Engineer: A tryptophan sits among the helices of the site on our target, a dehydrogenase from Simiduia.

The target sequence is: METRLDYLAYHKHLIAQLAQRATELLESAPFREEAHSDLSKRLTALVNASPDDAFYTEGQACLCKIIAAWPQLTSSVARDLLWFFGGDCLQFMPDDEIRQFQTLDEARFEAESTGDTPDYGKLRQQIFGLH

The starting minibinder, 75 residues long, is: SEEVIEAVKKALETIKEIIEEYGSKSVELKYYLLKQEILILRLLRKAEENAEEDAEIKQRLQRIKELIKRFLKRQ

Here is the predicted structure of the unmutated complex.
């Protein structure tokens, strides 16, 4: 049974999973690279940050740097986070994927416009399962 | 086409105005609209090279217009 999360909490959970994976890679490495240690600390800070401007720009910077310079962690970056943070992260998303997340966001906005707080994970499953 | 370019120009100005006026009240809205700017400009660049993306640009502009209308209605 999955925990029911709203939009922000869902993405914070994905960031936490990524931060945990970064920690695991650092603990298993024979030598810690400073850039990877820095990224791990920055990811952990994002988990607890308020979603202000700095949150979004820091998320964009962290993800782009992971993809550019940390290939073992890159496979653990959820595609949702590329869409969620946006900015330069969008360069890594094919058009079909962008359309799926756009549809999902529009469905979320529609549900929220009626005063509802949707179970975002369930909504995502519904939208992506239509393919 | 010149019609599509003008529509994009108007949409980008509207996005800028909404972000300036409401972006501190809803950072989520701000970053959603910044995302839409990136996507519109990407499509416009493709349309200039391939001449076939006008319909997709128009659809995205309409989606942005609808979101902004919903936000202002709840203001």
């Amino acid at each position: 049974m999955e925990t029911r999360l709203d939009y922000l909490a869902y993405h914070k959970h994905l960031i936490a999973q990524l931060a945990q994976r970064a920690t695991e890679l650092l603990e298993s490495a024979p030598f810690r690279e400073e850039a990877h240690s820095d990224l791990s600390k920055r990811l952990t800070a994002l988990v607890n940050a308020s979603p202000d401007d700095a949150f979004y720009t820091e998320g964009q910077a962290c993800l782009c740097k992971i993809i550019a310079a940390w290939p073992q962690l890159t496979s653990s970056v959820a595609r949702d986070l590329l869409w969620f943070f946006g900015g330069d992260c969008l360069q890594f998303m094919p058009d079909d994927e962008i359309r799926q997340f756009q549809t999902l966001d529009e469905a979320r906005f529609e549900a929220e416009s009626t005063g509802d707080t949707p179970d975002y994970g369930k909504l995502r499953q519904q939208i992506f399962g239509l393919h | 086409s010149e019609e599509v370019i003008e529509a994009v120009k108007k949409a980008l100005e509207t996005i800028k105005e909404i972000i300036e006026e409401y972006g501190s009240k809803s950072v989520e809205l701000k970053y959603y609209l910044l995302k839409q700017e990136i996507l519109i400009l990407r499509l416009l660049r493709k349309a200039e090279e391939n001449a076939e993306e006008d319909a997709e640009i128009k659809q995205r502009l309409q989606r942005i217009k609808e979101l902004i209308k919903r936000f202002l209605k709840r203001q």

Analyst: Every structure and binding effect here is inferred by computation, not measured. Each mutant of the binder is compared with the current lead, initially that starting design.

Engineer: Binder Q62, in helix 3, has no lasting contact with the target. Pick the word for predicted binding with Q62->E: stronger or weaker?

Analyst: Neither; about equal. The glutamate doesn't engage the target either, and the lead stays.

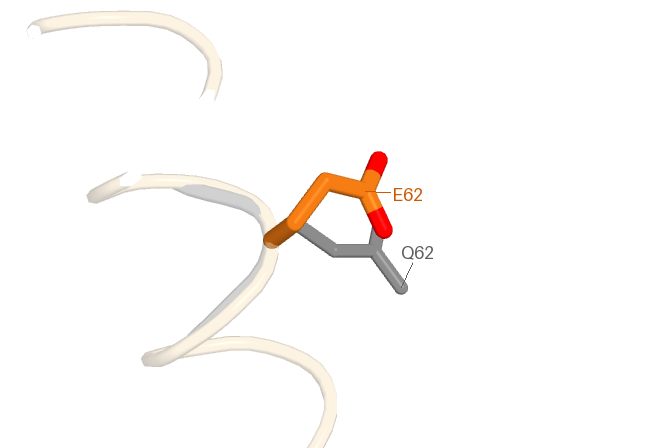
Q62->E, with the old side chain gray and the new orange; target residues, blue in close-ups, are too distant to appear. Here and below, any dashes link polar atoms that lie close in one sampled model; the text goes by what most predictions agree on, which may be fewer bonds.

Engineer: R63, also in helix 3, rests against target E106 and forms a salt bridge with it. Up, down or flat: how does R63->I affect modelled binding?

Analyst: Flat, so it isn't kept. Isoleucine still touches E106, and binder R60 takes over the salt bridge, which may compensate.

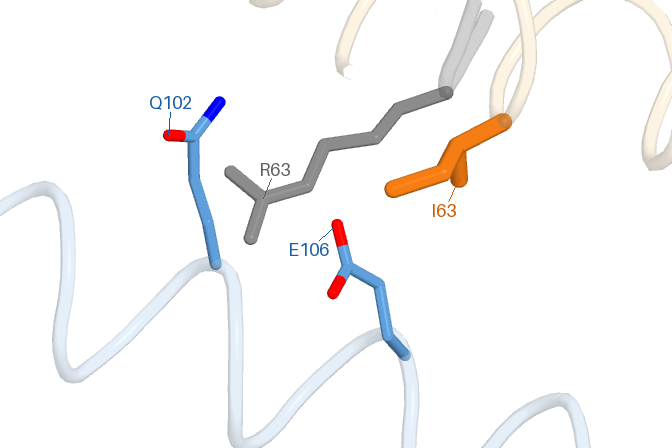
R63->I beside target Q102 and E106.

Engineer: Y31, in helix 2, hydrogen-bonds to target D53 and lies against D53, Y56 and T57. With Y31->N, would you expect a stronger or weaker binder?

Analyst: Stronger, by prediction, and this becomes the current lead. Asparagine keeps the Y56 contact and hydrogen-bonds to the backbone of target F84 and F85. Its short amide probably fits main-chain groups that the bulky ring cannot. Nearby, binder R60 trades a hydrogen bond to target Q102 for a salt bridge with D95.

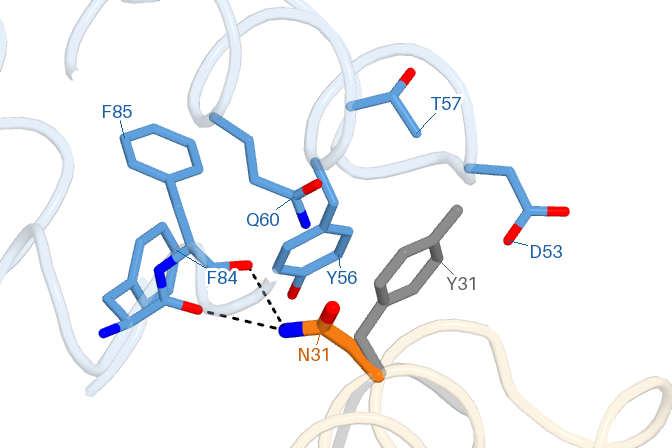
Y31->N among target D53, Y56, T57, F84 and F85.

Engineer: In this lead, R63 hydrogen-bonds to target T103. Is predicted binding stronger or weaker with R63->E?

Analyst: Stronger, so the current lead now carries N31 and E63. The glutamate forms a salt bridge with target R99, and binder R60 regains its bond to Q102. Since isoleucine made little difference in the earlier background, the gain likely comes from adding negative charge more than from removing arginine.

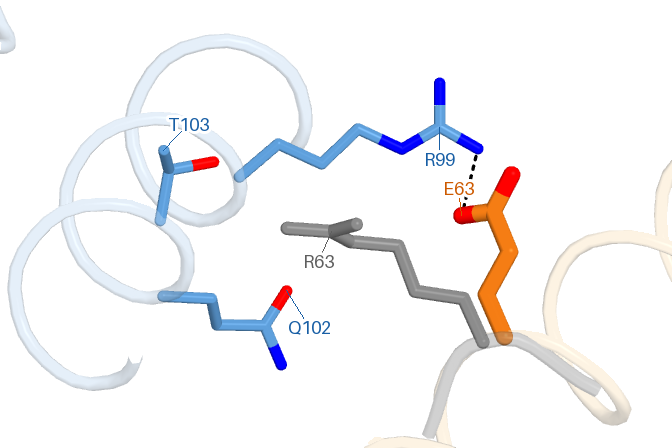
R63->E near target R99, Q102 and T103.

Engineer: Y32, in helix 2, leans on target D105 and F109. Does Y32->L send computed binding up, down or leave it flat?

Analyst: Down, and tyrosine stays. Leucine touches F109 but loses D105, suggesting that the broad aromatic ring covers this helix surface better.

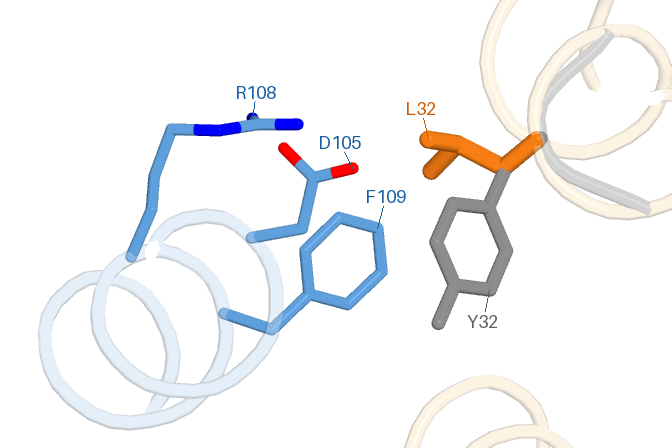
Y32->L beside target D105, R108 and F109.

Engineer: K46, in helix 2, no longer has a regular target partner. Would K46->R make a stronger or weaker binder?

Analyst: Neither; the prediction is comparable to before. Arginine keeps the charge and finds no partner either, so the lead stands.

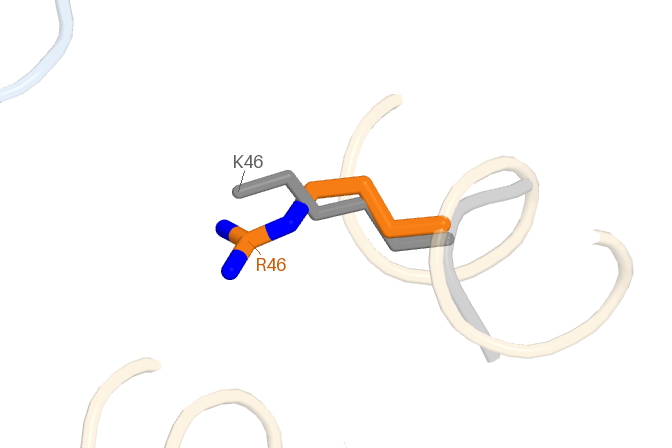
K46->R, with no target residue close enough to show.

Engineer: Q36, in helix 2, hydrogen-bonds to target Q102. Which word fits modelled binding for Q36->Y, stronger or weaker?

Analyst: Neither; about equal. Tyrosine preserves that bond and settles against target W83 and Q102, while binder E28 loses touch with target Y7. The added packing brings no evident net benefit, and glutamine stays.

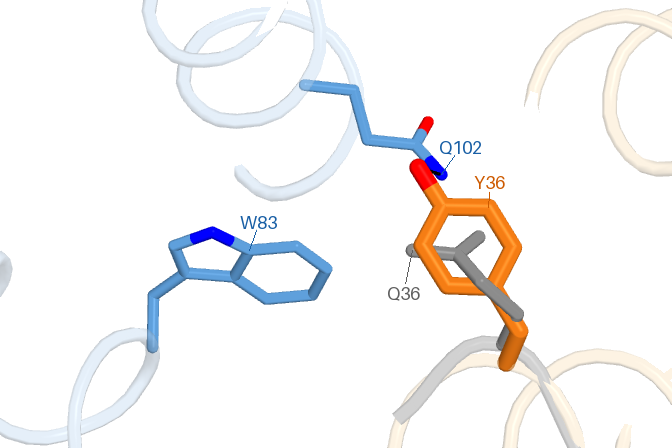
Q36->Y with target W83 and Q102.

Engineer: K65, in helix 3, makes no persistent target contact. Up, down or flat for K65->Q?

Analyst: Flat in the predictions, and not adopted. Glutamine also stays off the target, so the charge here seems to matter little.

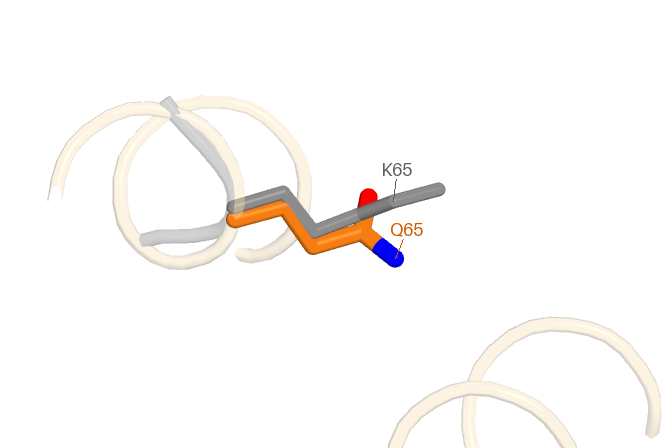
K65->Q, with no target residue within drawing range.

Engineer: E17, in helix 1, is also outside the interface. If it becomes alanine, E17->A, is the binder stronger or weaker?

Analyst: Neither; computed binding is comparable, and the lead holds. Alanine makes no contact. Binder R74 loses some packing against the target, at no apparent cost.

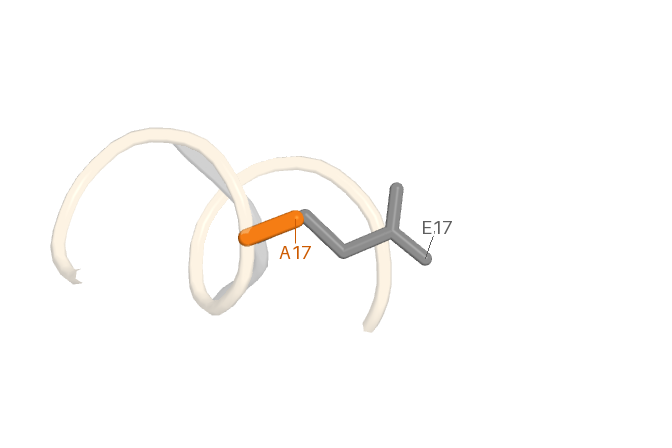
E17->A, with no target residue nearby.

Engineer: R74, at the end of helix 3, forms salt bridges with target E106 and E110 and lies along F109, E110 and S113. Stronger or weaker with R74->P?

Analyst: Predicted weaker, so arginine stays. Proline loses all those contacts. It has no charge to offer the glutamates and may also disturb the helix's final turn.

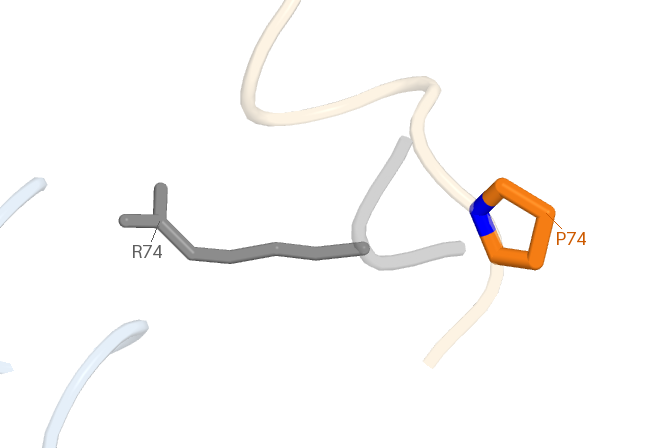
R74->P, with the old binder overlaid on the new pose and no target residue near enough to draw.

Engineer: R60, in helix 3, pairs with target D95, hydrogen-bonds to Q102 and presses against the like-charged R99. Up, down or flat for R60->Y?

Analyst: Modelled binding goes down, and the mutant is dropped. Tyrosine touches R99 and keeps the Q102 bond but loses D95. Binder R42 and K46 form salt bridges with D95 instead, apparently without making up the loss.

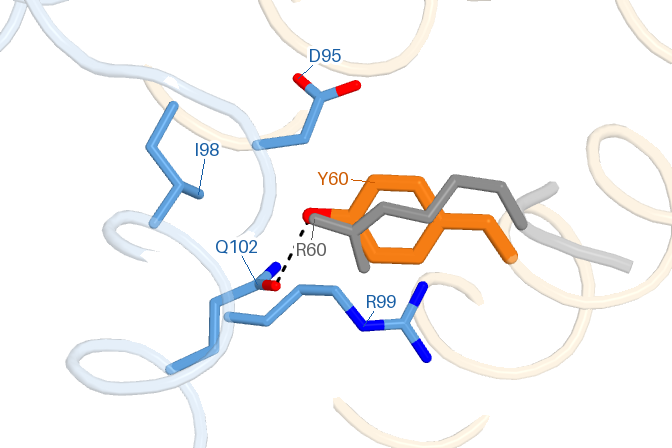
R60->Y among target D95, I98, R99 and Q102.

Engineer: R42, in helix 2, touches target L90 and hydrogen-bonds to its backbone. Would you call the R42->I mutant stronger or weaker?

Analyst: Neither; expected binding is much as before, and the lead is unchanged. Isoleucine has no stable hold on the target, so those arginine contacts appear dispensable.

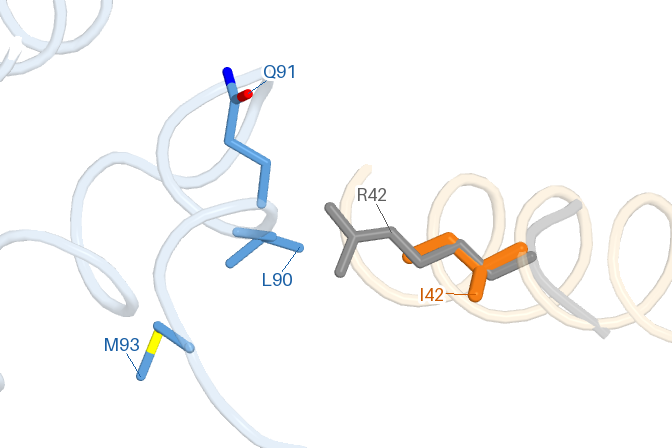
R42->I near target L90, Q91 and M93.

Engineer: Back to R60, with its target partners D95, R99 and Q102. Pick a word for R60->H: stronger or weaker?

Analyst: Weaker, as computed, so it is set aside. Histidine retains only the R99 contact, and binder R42 and K46 again turn to D95. Both replacements suggest that this position needs a long, positive side chain reaching that aspartate.

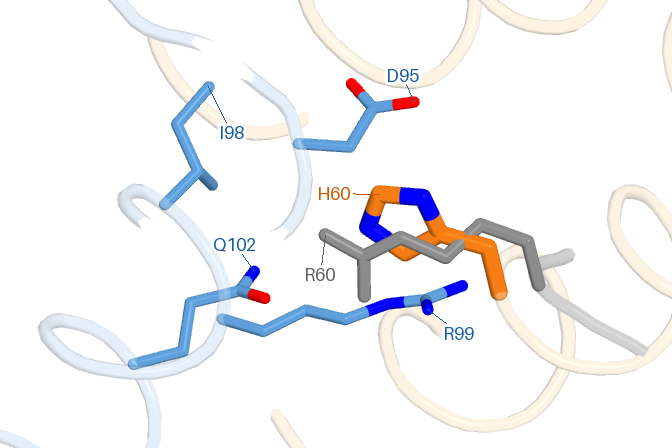
R60->H among target D95, I98, R99 and Q102.

Engineer: K35, in helix 2, nestles against target W83, G86 and L90 and hydrogen-bonds to the W83 backbone. Is predicted binding up, down or flat with K35->M?

Analyst: Down, and lysine stays. Methionine touches the same residues but cannot donate the hydrogen bond, which is the likely cost. Binder R74 also loses its salt bridge with target E106.

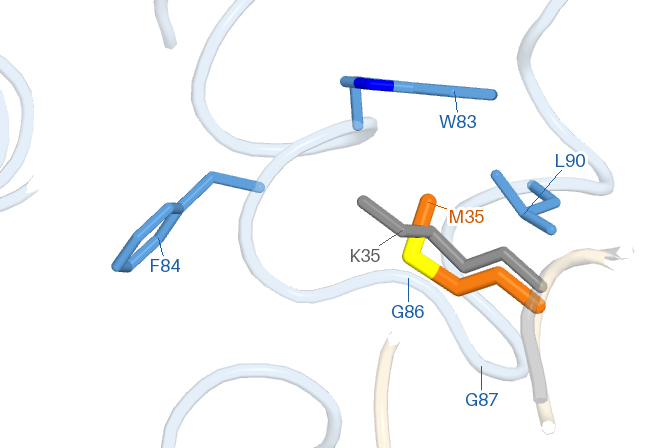
K35->M beside target W83, F84, G86, G87 and L90.

Engineer: R74 bridges to target E106 and E110 and touches F109 and S113. Would R74->K give a stronger or weaker binder?

Analyst: Neither; it is predicted to be comparable, and the lead stays. Lysine loses E106 but keeps the packing and the E110 salt bridge. Set against proline, that suggests either long, positive side chain will serve.

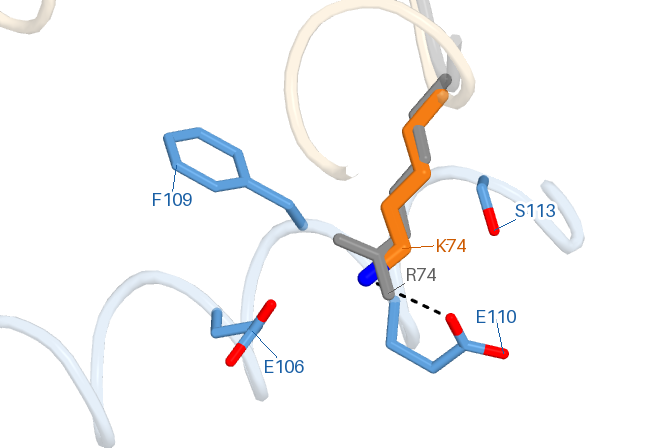
R74->K with target E106, F109, E110 and S113.

Engineer: L39, in helix 2, sits against target I98. Stronger or weaker for L39->E?

Analyst: Neither; modelled binding is about equal, and leucine stays. Glutamate still touches I98 but brings its charge near target D95. The contacts don't explain why that is tolerated.

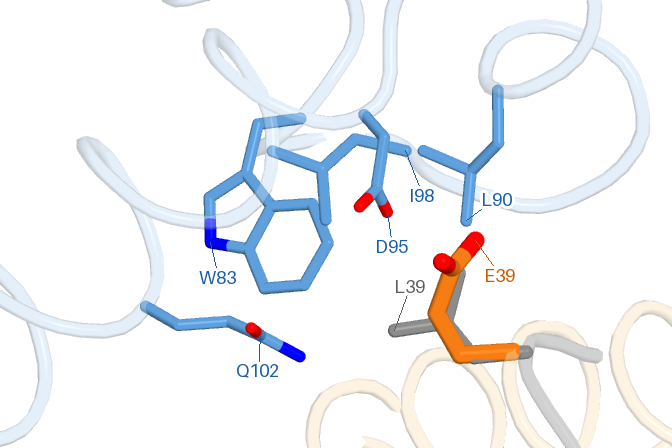
L39->E among target W83, L90, D95, I98 and Q102.

Engineer: Return to K35, bonded to the backbone of target W83 and touching W83, G86 and L90. Up, down or flat with K35->L?

Analyst: Sharply down in the predictions, so it isn't kept. Like methionine, leucine retains those neighbours and loses the backbone bond. Binder E28, Q36 and R74 also lose contacts with target Y7, Q102 and E106, respectively. Its branched shape may fit less well than a flexible, straight chain, which could account for the larger drop.

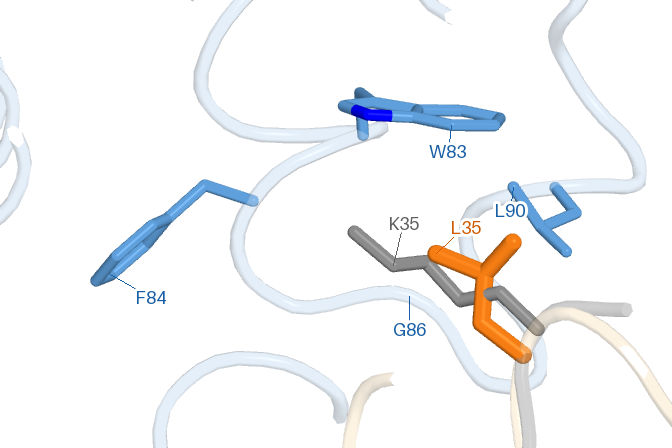
K35->L beside target W83, F84, G86 and L90.

Engineer: Which design comes out best overall?

Analyst: The one carrying the substitutions Y31->N and R63->E. It is predicted to bind far better than the start, with a confidently modelled interface.

Its sequence is: SEEVIEAVKKALETIKEIIEEYGSKSVELKNYLLKQEILILRLLRKAEENAEEDAEIKQRLQEIKELIKRFLKRQ

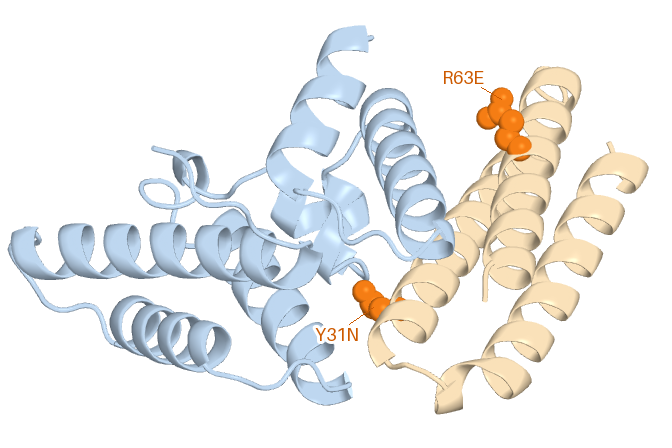
The final complex, with the target pale blue, the binder pale orange, and Y31->N and R63->E as orange spheres.

Engineer: What does this target want from a binder?

Analyst: The predictions favor hydrogen bonds from helix 2 to the target's backbone: asparagine at binder position 31 for F84 and F85, and lysine at 35 for W83. They also prefer tyrosine at 32, covering target D105 and F109. Along helix 3 they favor matched charges, with arginine at 60 for target D95, glutamate at 63 for R99, and arginine or lysine at 74 for E110.

They disfavor purely hydrophobic side chains at 35, especially leucine, as well as leucine at 32, tyrosine or histidine at 60, and proline at 74. Positions 36, 39 and 42 tolerate the substitutions tried, and those away from the interface bring no predicted gain.